# Substitutions in a minibinder against a Campylobacter tetratricopeptide repeat protein

The surface this binder covers lies at the C-terminal end of a tetratricopeptide repeat protein from an unclassified Campylobacter. Its helices display alanine, leucine and aromatic side chains alongside polar and charged ones, and it ends in a short tail.

Target sequence: MKRMFMLFALCVFFCNSYAKDYFKLGFEAYENLDFYQASKYFKKGCDLGQEAACYGLGDLYHKGLGVPQSYAQSIKYHKKACELGHKNSCFNLGALFSNGDGVQRSYVQALKYHKKACELGDNEACNNVALIYANGLGVLQNYDQALKYLEKACKFGHEKACKFFSDL

Starting binder: MSERLEAFERVLERYRERFPDLPIIVLIARRRARDEDEFMDRVLRQLERARSSIDDPRFSELLERAREAARR

The predicted pose of the binder on its target:
Amino acid sequence: MKRMFMLFALCVFFCNSYAKDYFKLGFEAYENLDFYQASKYFKKGCDLGQEAACYGLGDLYHKGLGVPQSYAQSIKYHKKACELGHKNSCFNLGALFSNGDGVQRSYVQALKYHKKACELGDNEACNNVALIYANGLGVLQNYDQALKYLEKACKFGHEKACKFFSDL
Amino acid sequence: MSERLEAFERVLERYRERFPDLPIIVLIARRRARDEDEFMDRVLRQLERARSSIDDPRFSELLERAREAARR
């Protein structure tokens, strides 16, 4: 059973790494300013569960590059990328809801996505969670949670967060 | 809470929207300080440390008012 499970896991991993990397293809088209072709590659990759391709497509919709600009479509694909573990998409969603860029501002939603990005190691997202709790932005002020996430931010290398723990 | 500490905290609250790091500074100082005097001293030291990286005349105003409140 242990050997059978290992072989199955290696097969799944190998098959996934053998699949065409549509993010790479989409990014090449993007760099050549062929945004329509980039959107087609990113769509294919995203449909196959490539989280970076979902992020690339969400970015194109946010900017209106190669596709009609749409915050709704941008959020849709960034949500999928975030659910698949794409750190920067989780952060971008947190920022969108914090600022109200193309959506109604919601610190509850910002916390949800910044916490996810923080769990994935995004130190700025960790710091943003700490600031939301410390200032009571749209949620009940919670100093214990603020301190917890500030410590995480420092642990992941957030310079300003670490400076708060230094003694003079 | 003493009148000094209340005055000190009122000064910090007045500037909170402009300097959103203030609740973090207060939180850290409160967890480390043994008494009110040490708490206010720790906050003031953090504010002085931050001054060199903040180019805003309202920050100097905050620091002066916080020092004044702490002296009582």

The binder has 72 residues, so every residue numbered above 100 here is the target's. Binder helix 2 lies against the target's Ala134, Tyr143, Leu147, Leu150, Phe164 and Phe165, while helix 1 reaches Asn135 and helix 3 meets the tail. All structures and binding effects are computer predictions, not measurements.

## Arg31→Phe

What does Arg31→Phe, in helix 2, do to the starting design?

Result: Predicted affinity falls. Arginine forms a salt bridge with the target's Asp144 and rests against Leu147. Phenylalanine cannot pair with an acid, which may explain the loss, but the variant cannot be placed reliably on the target.

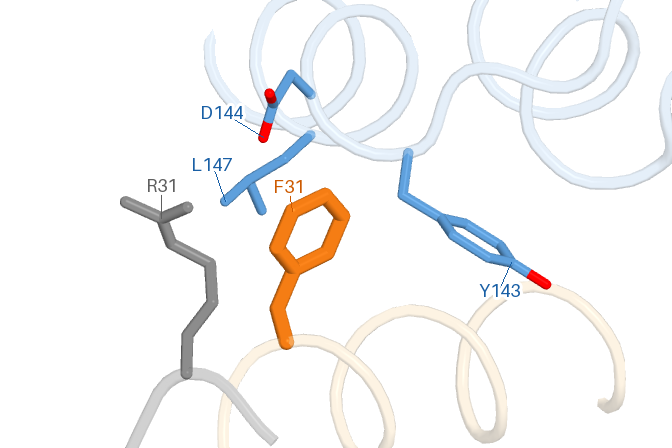
Arg31→Phe, with the old side chain in gray, the new one in orange and target Tyr143, Asp144 and Leu147 in blue. Each close-up shows one of several predicted models, with close polar atoms joined by dashes; the text follows the consensus of the predictions, so the two can differ.

## Leu27→Val

How does helix 2 respond to the smaller side chain of Leu27→Val?

Result: The modelled interface improves, and this variant becomes the current lead. Valine keeps leucine's contacts with target Tyr143 and Leu147, and the binder's Ile28 now reaches Leu147 too. The shorter side chain may let the helix settle more snugly.

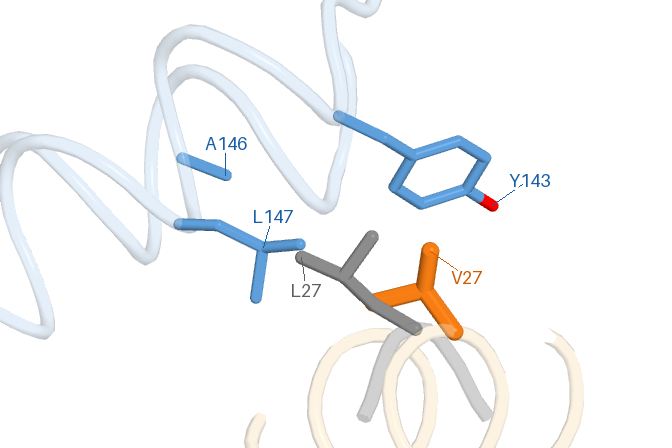
Leu27→Val beside target Tyr143, Ala146 and Leu147.

## Ile28→Val/Arg32→Leu/Ala69→Val

What follows from Ile28→Val/Arg32→Leu/Ala69→Val, spanning helices 2 and 4?

Result: Predicted affinity rises, and all three are carried forward. Position 28 keeps target Phe164 and trades Leu147 for Phe165, while position 32 moves from Leu168 to Phe165. Val69, in helix 4, makes no lasting contact.

Elsewhere, binder Ile24 gains Ala130, Gln46 hydrogen-bonds to the Lys163 backbone, and Arg31 switches its salt bridge from Asp144 to Glu151. Nonpolar cover for Phe165 plausibly helps, though no single substitution can be credited.

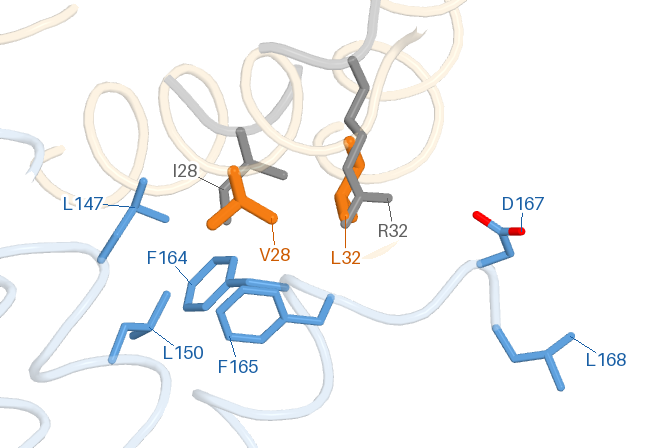
Ile28→Val/Arg32→Leu near target Leu147, Phe164, Phe165 and Leu168.

## Ile24→Leu

Does moving a side-chain branch in helix 2, through Ile24→Leu, matter?

Result: The modelled interface improves, so leucine joins the current lead. Both isomers touch target Ala130, Leu150 and Phe164, but leucine meets Leu131 in place of Ala134. With size unchanged, shape probably accounts for the better fit to this nonpolar patch.

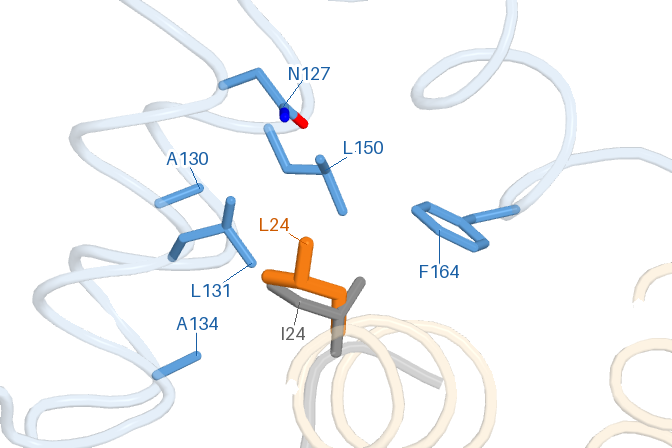
Ile24→Leu among target Ala130, Leu131, Ala134, Leu150 and Phe164.

## Asp21→Phe/Pro23→Val/Val28→Ile

What if helix 2 becomes more hydrophobic with Asp21→Phe/Pro23→Val/Val28→Ile?

Result: Predicted affinity falls sharply. In the current lead, Asp21 pairs with target Lys160, Pro23 sits against Ala134 and Asn135, and Val28 meets Phe164 and Phe165. The variant has no dependable binding geometry, so lost charge pairing and added bulk are only possible causes.

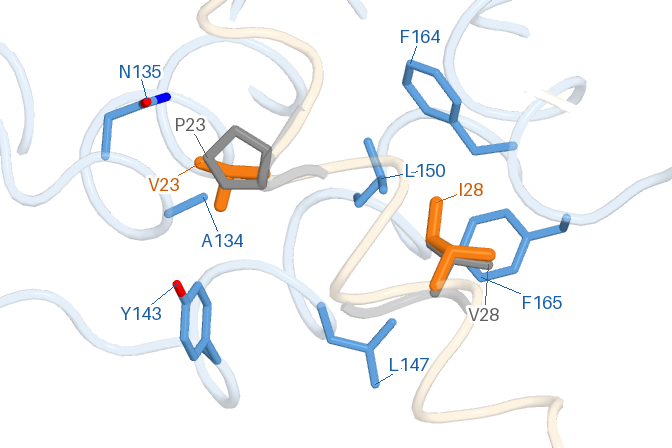
Pro23→Val/Val28→Ile, laid onto the earlier design's pose, near target Ala134, Asn135, Phe164 and Phe165.

## Arg16→Leu/Pro20→Val/Arg30→Lys

How does Arg16→Leu/Pro20→Val/Arg30→Lys fare, across the first two helices and their connecting loop?

Result: The modelled interface deteriorates. Arg16 hydrogen-bonds to the backbone of target Asn135, a residue Leu16 only grazes. Val20 preserves proline's backbone bond to Asn135, Lys30 gives up a faint touch on Tyr143, and binder Leu24 gains Ala134. The missing hydrogen bond is a likely contributor.

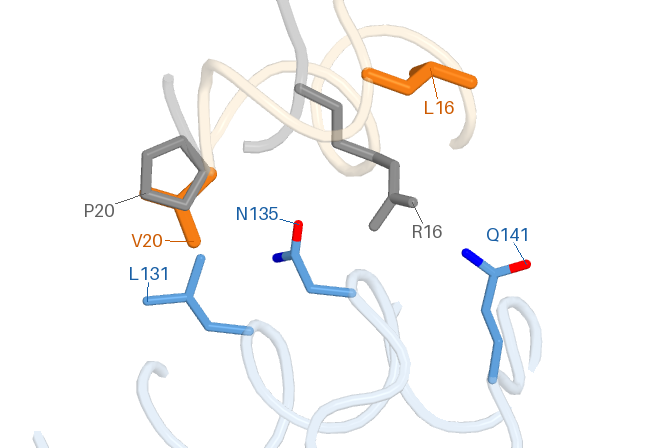
Arg16→Leu/Pro20→Val beside target Leu131, Asn135 and Gln141.

## Pro23→Thr/Leu24→Ile/Arg31→Asn

What comes of Pro23→Thr/Leu24→Ile/Arg31→Asn, all in helix 2?

Result: There is a large fall in predicted affinity. Thr23 gains a hydrogen bond to target Asn135, but binder Arg16 and Pro20 lose theirs. Ile24 lacks leucine's contacts with Ala130 and Leu150, and Asn31 keeps Leu147 without the Glu151 salt bridge. These losses apparently outweigh the new bond.

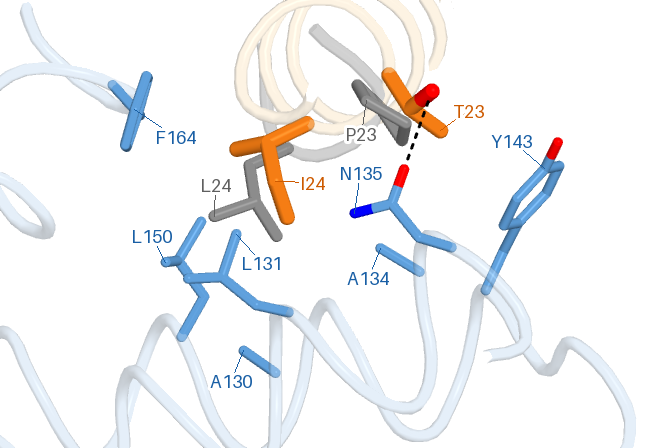
Pro23→Thr/Leu24→Ile near target Ala130, Ala134, Asn135 and Leu150.

## Glu6→Arg

What is the effect of Glu6→Arg, a charge reversal in helix 1?

Result: Predicted affinity holds about level, and Glu6 stays. Neither side chain engages the target steadily, which probably explains the indifference, although binder Leu24 picks up Ala134.

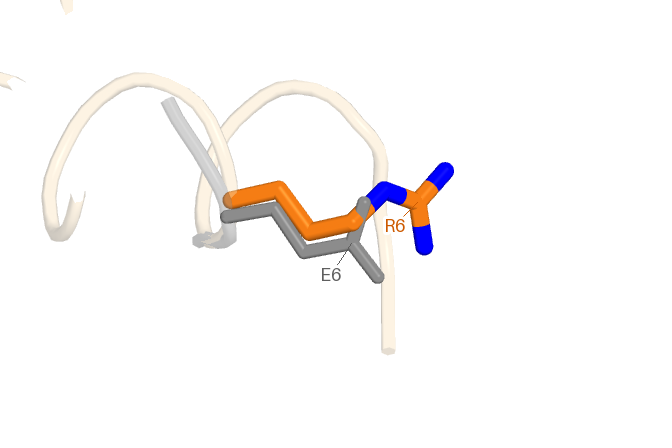
Glu6→Arg, with no target residue close enough to draw.

## Arg42→Tyr/Gln46→Met/Arg49→His

How does helix 3 take Arg42→Tyr/Gln46→Met/Arg49→His?

Result: The modelled interface deteriorates badly. Gln46 and Arg49 both hydrogen-bond to the backbone of target Lys163, and Arg49 also bonds to Ser166. The variant loses these bonds, instead resting Tyr42 and Met46 on Leu168 and His49 on Asp167. Even with added helix 2 contacts to Tyr143 and Leu168, packing seems a poor replacement.

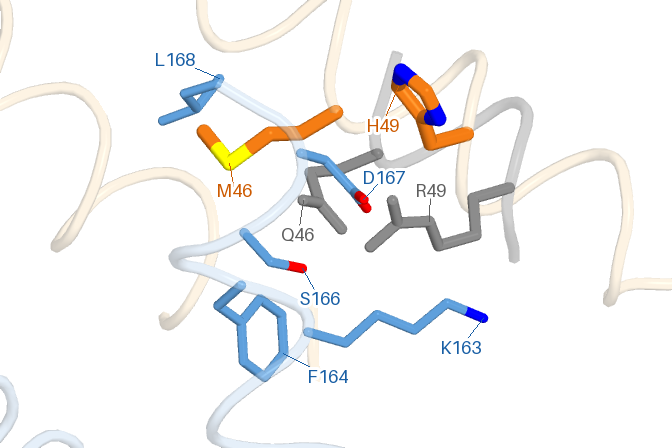
Gln46→Met/Arg49→His beside target Lys163, Ser166, Asp167 and Leu168.

## Gln46→Arg

And if helix 3 receives only Gln46→Arg?

Result: Predicted affinity falls steeply. Arginine keeps the hydrogen bond to the target's Lys163 backbone but loses glutamine's contact with Phe164, and binder Arg49 loses its own bond to that backbone. A longer, positive side chain may disturb the arginine nearby.

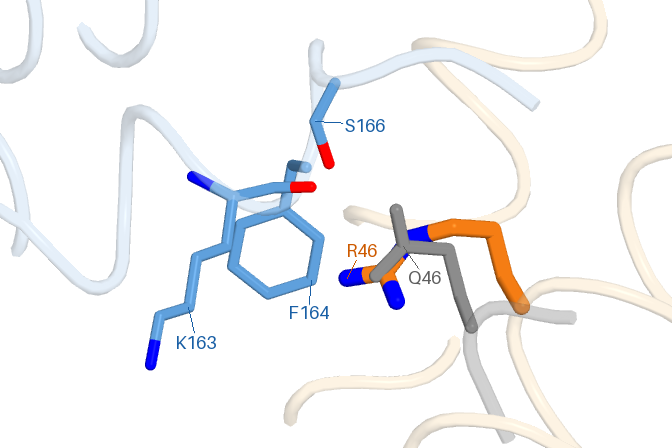
Gln46→Arg near target Lys163, Phe164 and Ser166.

## Val28→Ile

What happens when Val28→Ile alone restores this starting residue in helix 2?

Result: The modelled interface deteriorates severely. Valine fits against target Phe164 and Phe165, whereas the isoleucine variant finds no trustworthy placement. Earlier designs accommodate isoleucine, so any crowding from its extra carbon presumably depends on the substitutions adopted since.

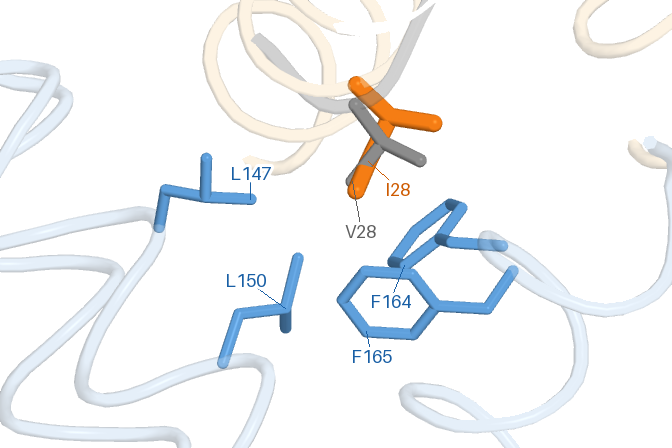
Val28→Ile among target Leu147, Leu150, Phe164 and Phe165.

## Arg42→Lys

Does Arg42→Lys, which conserves charge in helix 3, make a difference?

Result: Predicted affinity is essentially unchanged, and the current lead stands. Lysine forms a salt bridge with target Asp167 where arginine has no consistent partner. Ion pairs exposed to water often contribute little, as may be the case here.

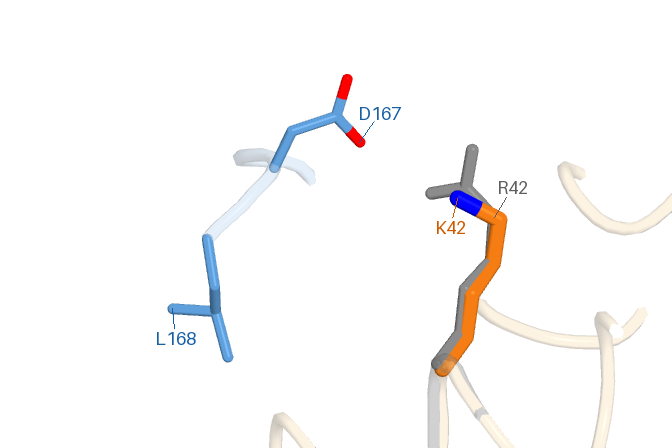
Arg42→Lys beside target Asp167 and Leu168.

## Arg31→Thr

What about a short, neutral side chain in helix 2, with Arg31→Thr?

Result: Predicted affinity falls a long way. Threonine still touches target Leu147 but loses the salt bridge to Glu151, and a new contact between binder Leu24 and Ala134 does not compensate. Arginine's reach and charge both seem useful here.

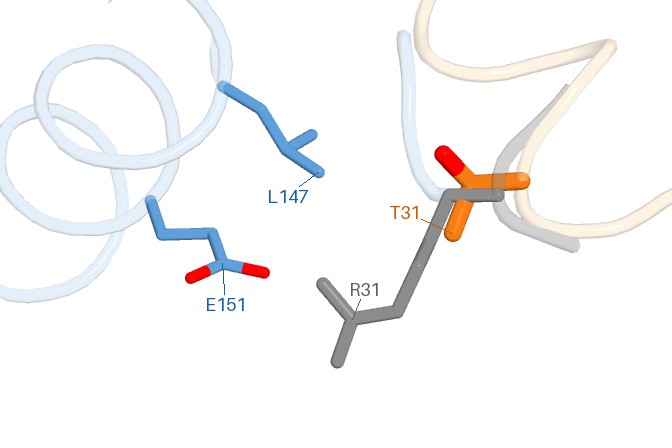
Arg31→Thr near target Leu147 and Glu151.

## Arg16→Glu

How does the charge reversal Arg16→Glu play out in helix 1?

Result: The modelled interface deteriorates. Arginine can donate a hydrogen bond to the backbone of target Asn135; glutamate cannot, and merely brushes that residue. Leucine loses the same bond, suggesting that this position needs a long donor.

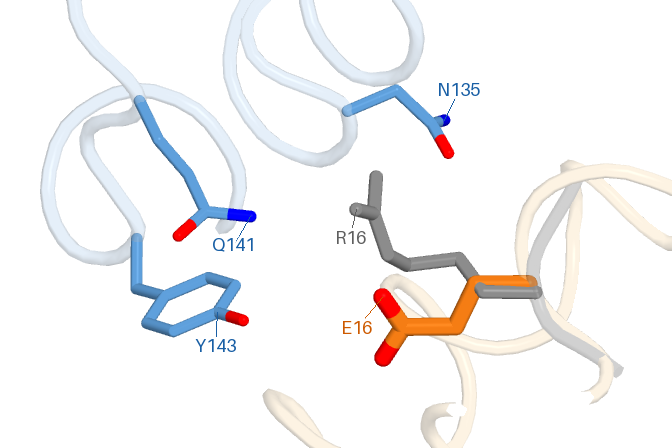
Arg16→Glu beside target Asn135, Gln141 and Tyr143.

## Val28→Trp

What does an aromatic side chain bring to helix 2 in Val28→Trp?

Result: A steep fall in predicted affinity follows. Valine nestles against target Phe164 and Phe165, but with tryptophan no convincing complex emerges. Taken with the isoleucine variant, this points to limited room.

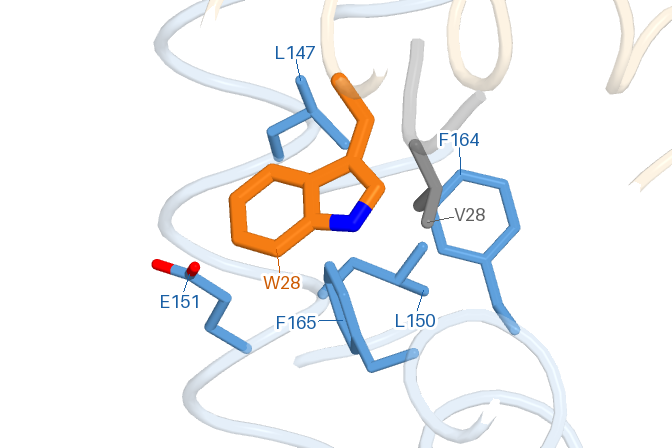
Val28→Trp among target Leu147, Leu150, Glu151, Phe164 and Phe165.

## Arg49→Glu

How does the charge reversal Arg49→Glu affect helix 3?

Result: Predicted affinity rises, making this variant the current lead. Arginine's hydrogen bonds to target Ser166 and the Lys163 backbone give way to a salt bridge with Lys163. Glu49 still lies along that lysine, and both it and binder Gln46 now touch Leu168. Replacing like charges with opposite ones probably helps.

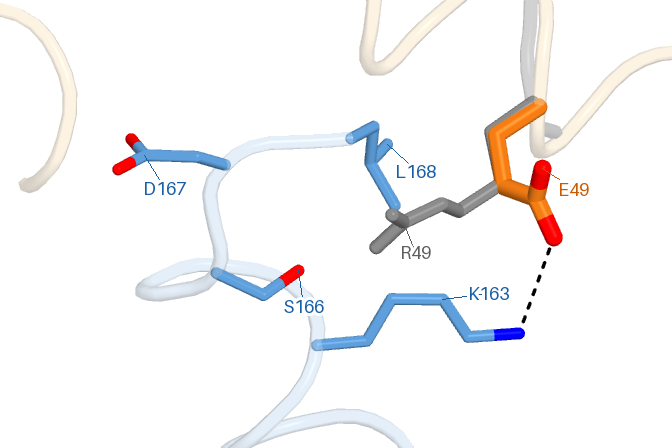
Arg49→Glu near target Lys163, Ser166 and Leu168.

## Arg30→Asn

Is the binder sensitive to Arg30→Asn in helix 2?

Result: The modelled interface fares much the same, and Arg30 is retained. Neither residue holds a stable target contact. Binder Val27 loses touch with Leu147, at no evident cost.

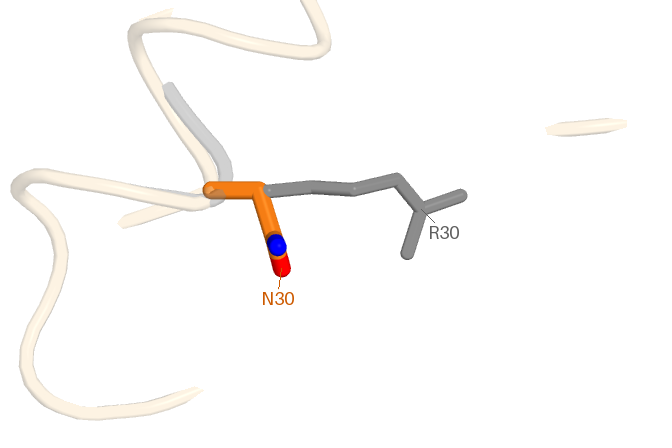
Arg30→Asn, with no target residue within drawing distance.

## Arg16→Leu/Arg31→Ile/Gln46→Phe

Where does Arg16→Leu/Arg31→Ile/Gln46→Phe, with nonpolar residues in three helices, take the design?

Result: The modelled interface deteriorates greatly. The substitutions remove side chains that hydrogen-bond to the target backbone at Asn135 and Lys163, along with the arginine lying on Leu147. Losing these polar groups may be responsible, but the variant's position is too uncertain to reveal its contacts.

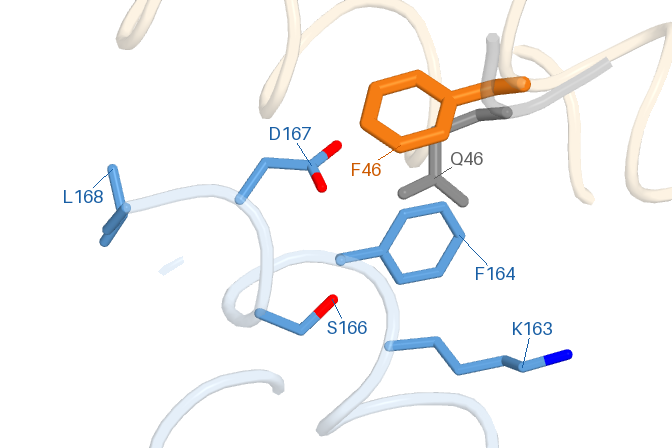
Gln46→Phe beside target Lys163, Phe164 and Leu168.

## The final design

The best design overall carries Ile24→Leu/Leu27→Val/Ile28→Val/Arg32→Leu/Arg49→Glu/Ala69→Val. Its predicted affinity is far above that of the start, and its interface is modelled with confidence.

Final sequence: MSERLEAFERVLERYRERFPDLPLIVVVARRLARDEDEFMDRVLRQLEEARSSIDDPRFSELLERAREVARR

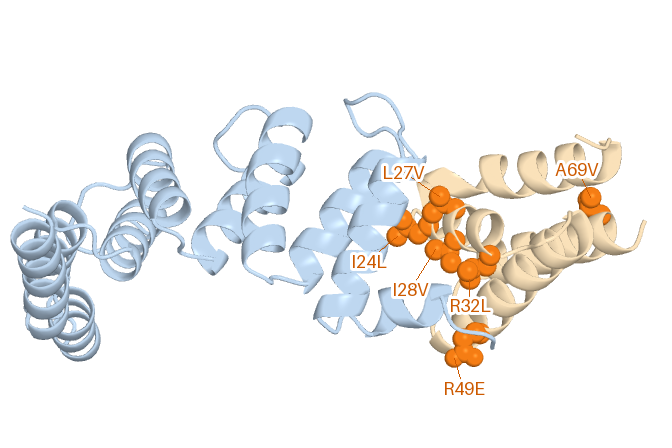
The whole final complex, with the target pale blue, the binder pale orange and side chains that differ from the start as orange spheres.

## What does this target want from a binder?

The predictions favor a closely fitted aliphatic face on binder helix 2. Leu24 sits among target Ala130, Leu131, Ala134, Leu150 and Phe164, and Val27 meets Tyr143 and Leu147. A small Val28 lies against Phe164 and Phe165, with Leu32 also covering Phe165, although the benefit of that leucine is not isolated.

Around this core, they favor polar partners: binder Arg16 and the Pro20 backbone for target Asn135, Gln46 for the Lys163 backbone, and Glu49 for that lysine's charge. Asp21 likewise pairs with target Lys160. Arg31 outperforms each replacement tried, even though the final model shows it on Leu147 without a salt bridge.

The predictions argue against enlarging binder position 28, replacing Arg16, Arg31 or Gln46, and exchanging the polar rim for hydrophobic bulk. The single substitutions tried at positions 6, 30 and 42 leave predicted affinity about where it is.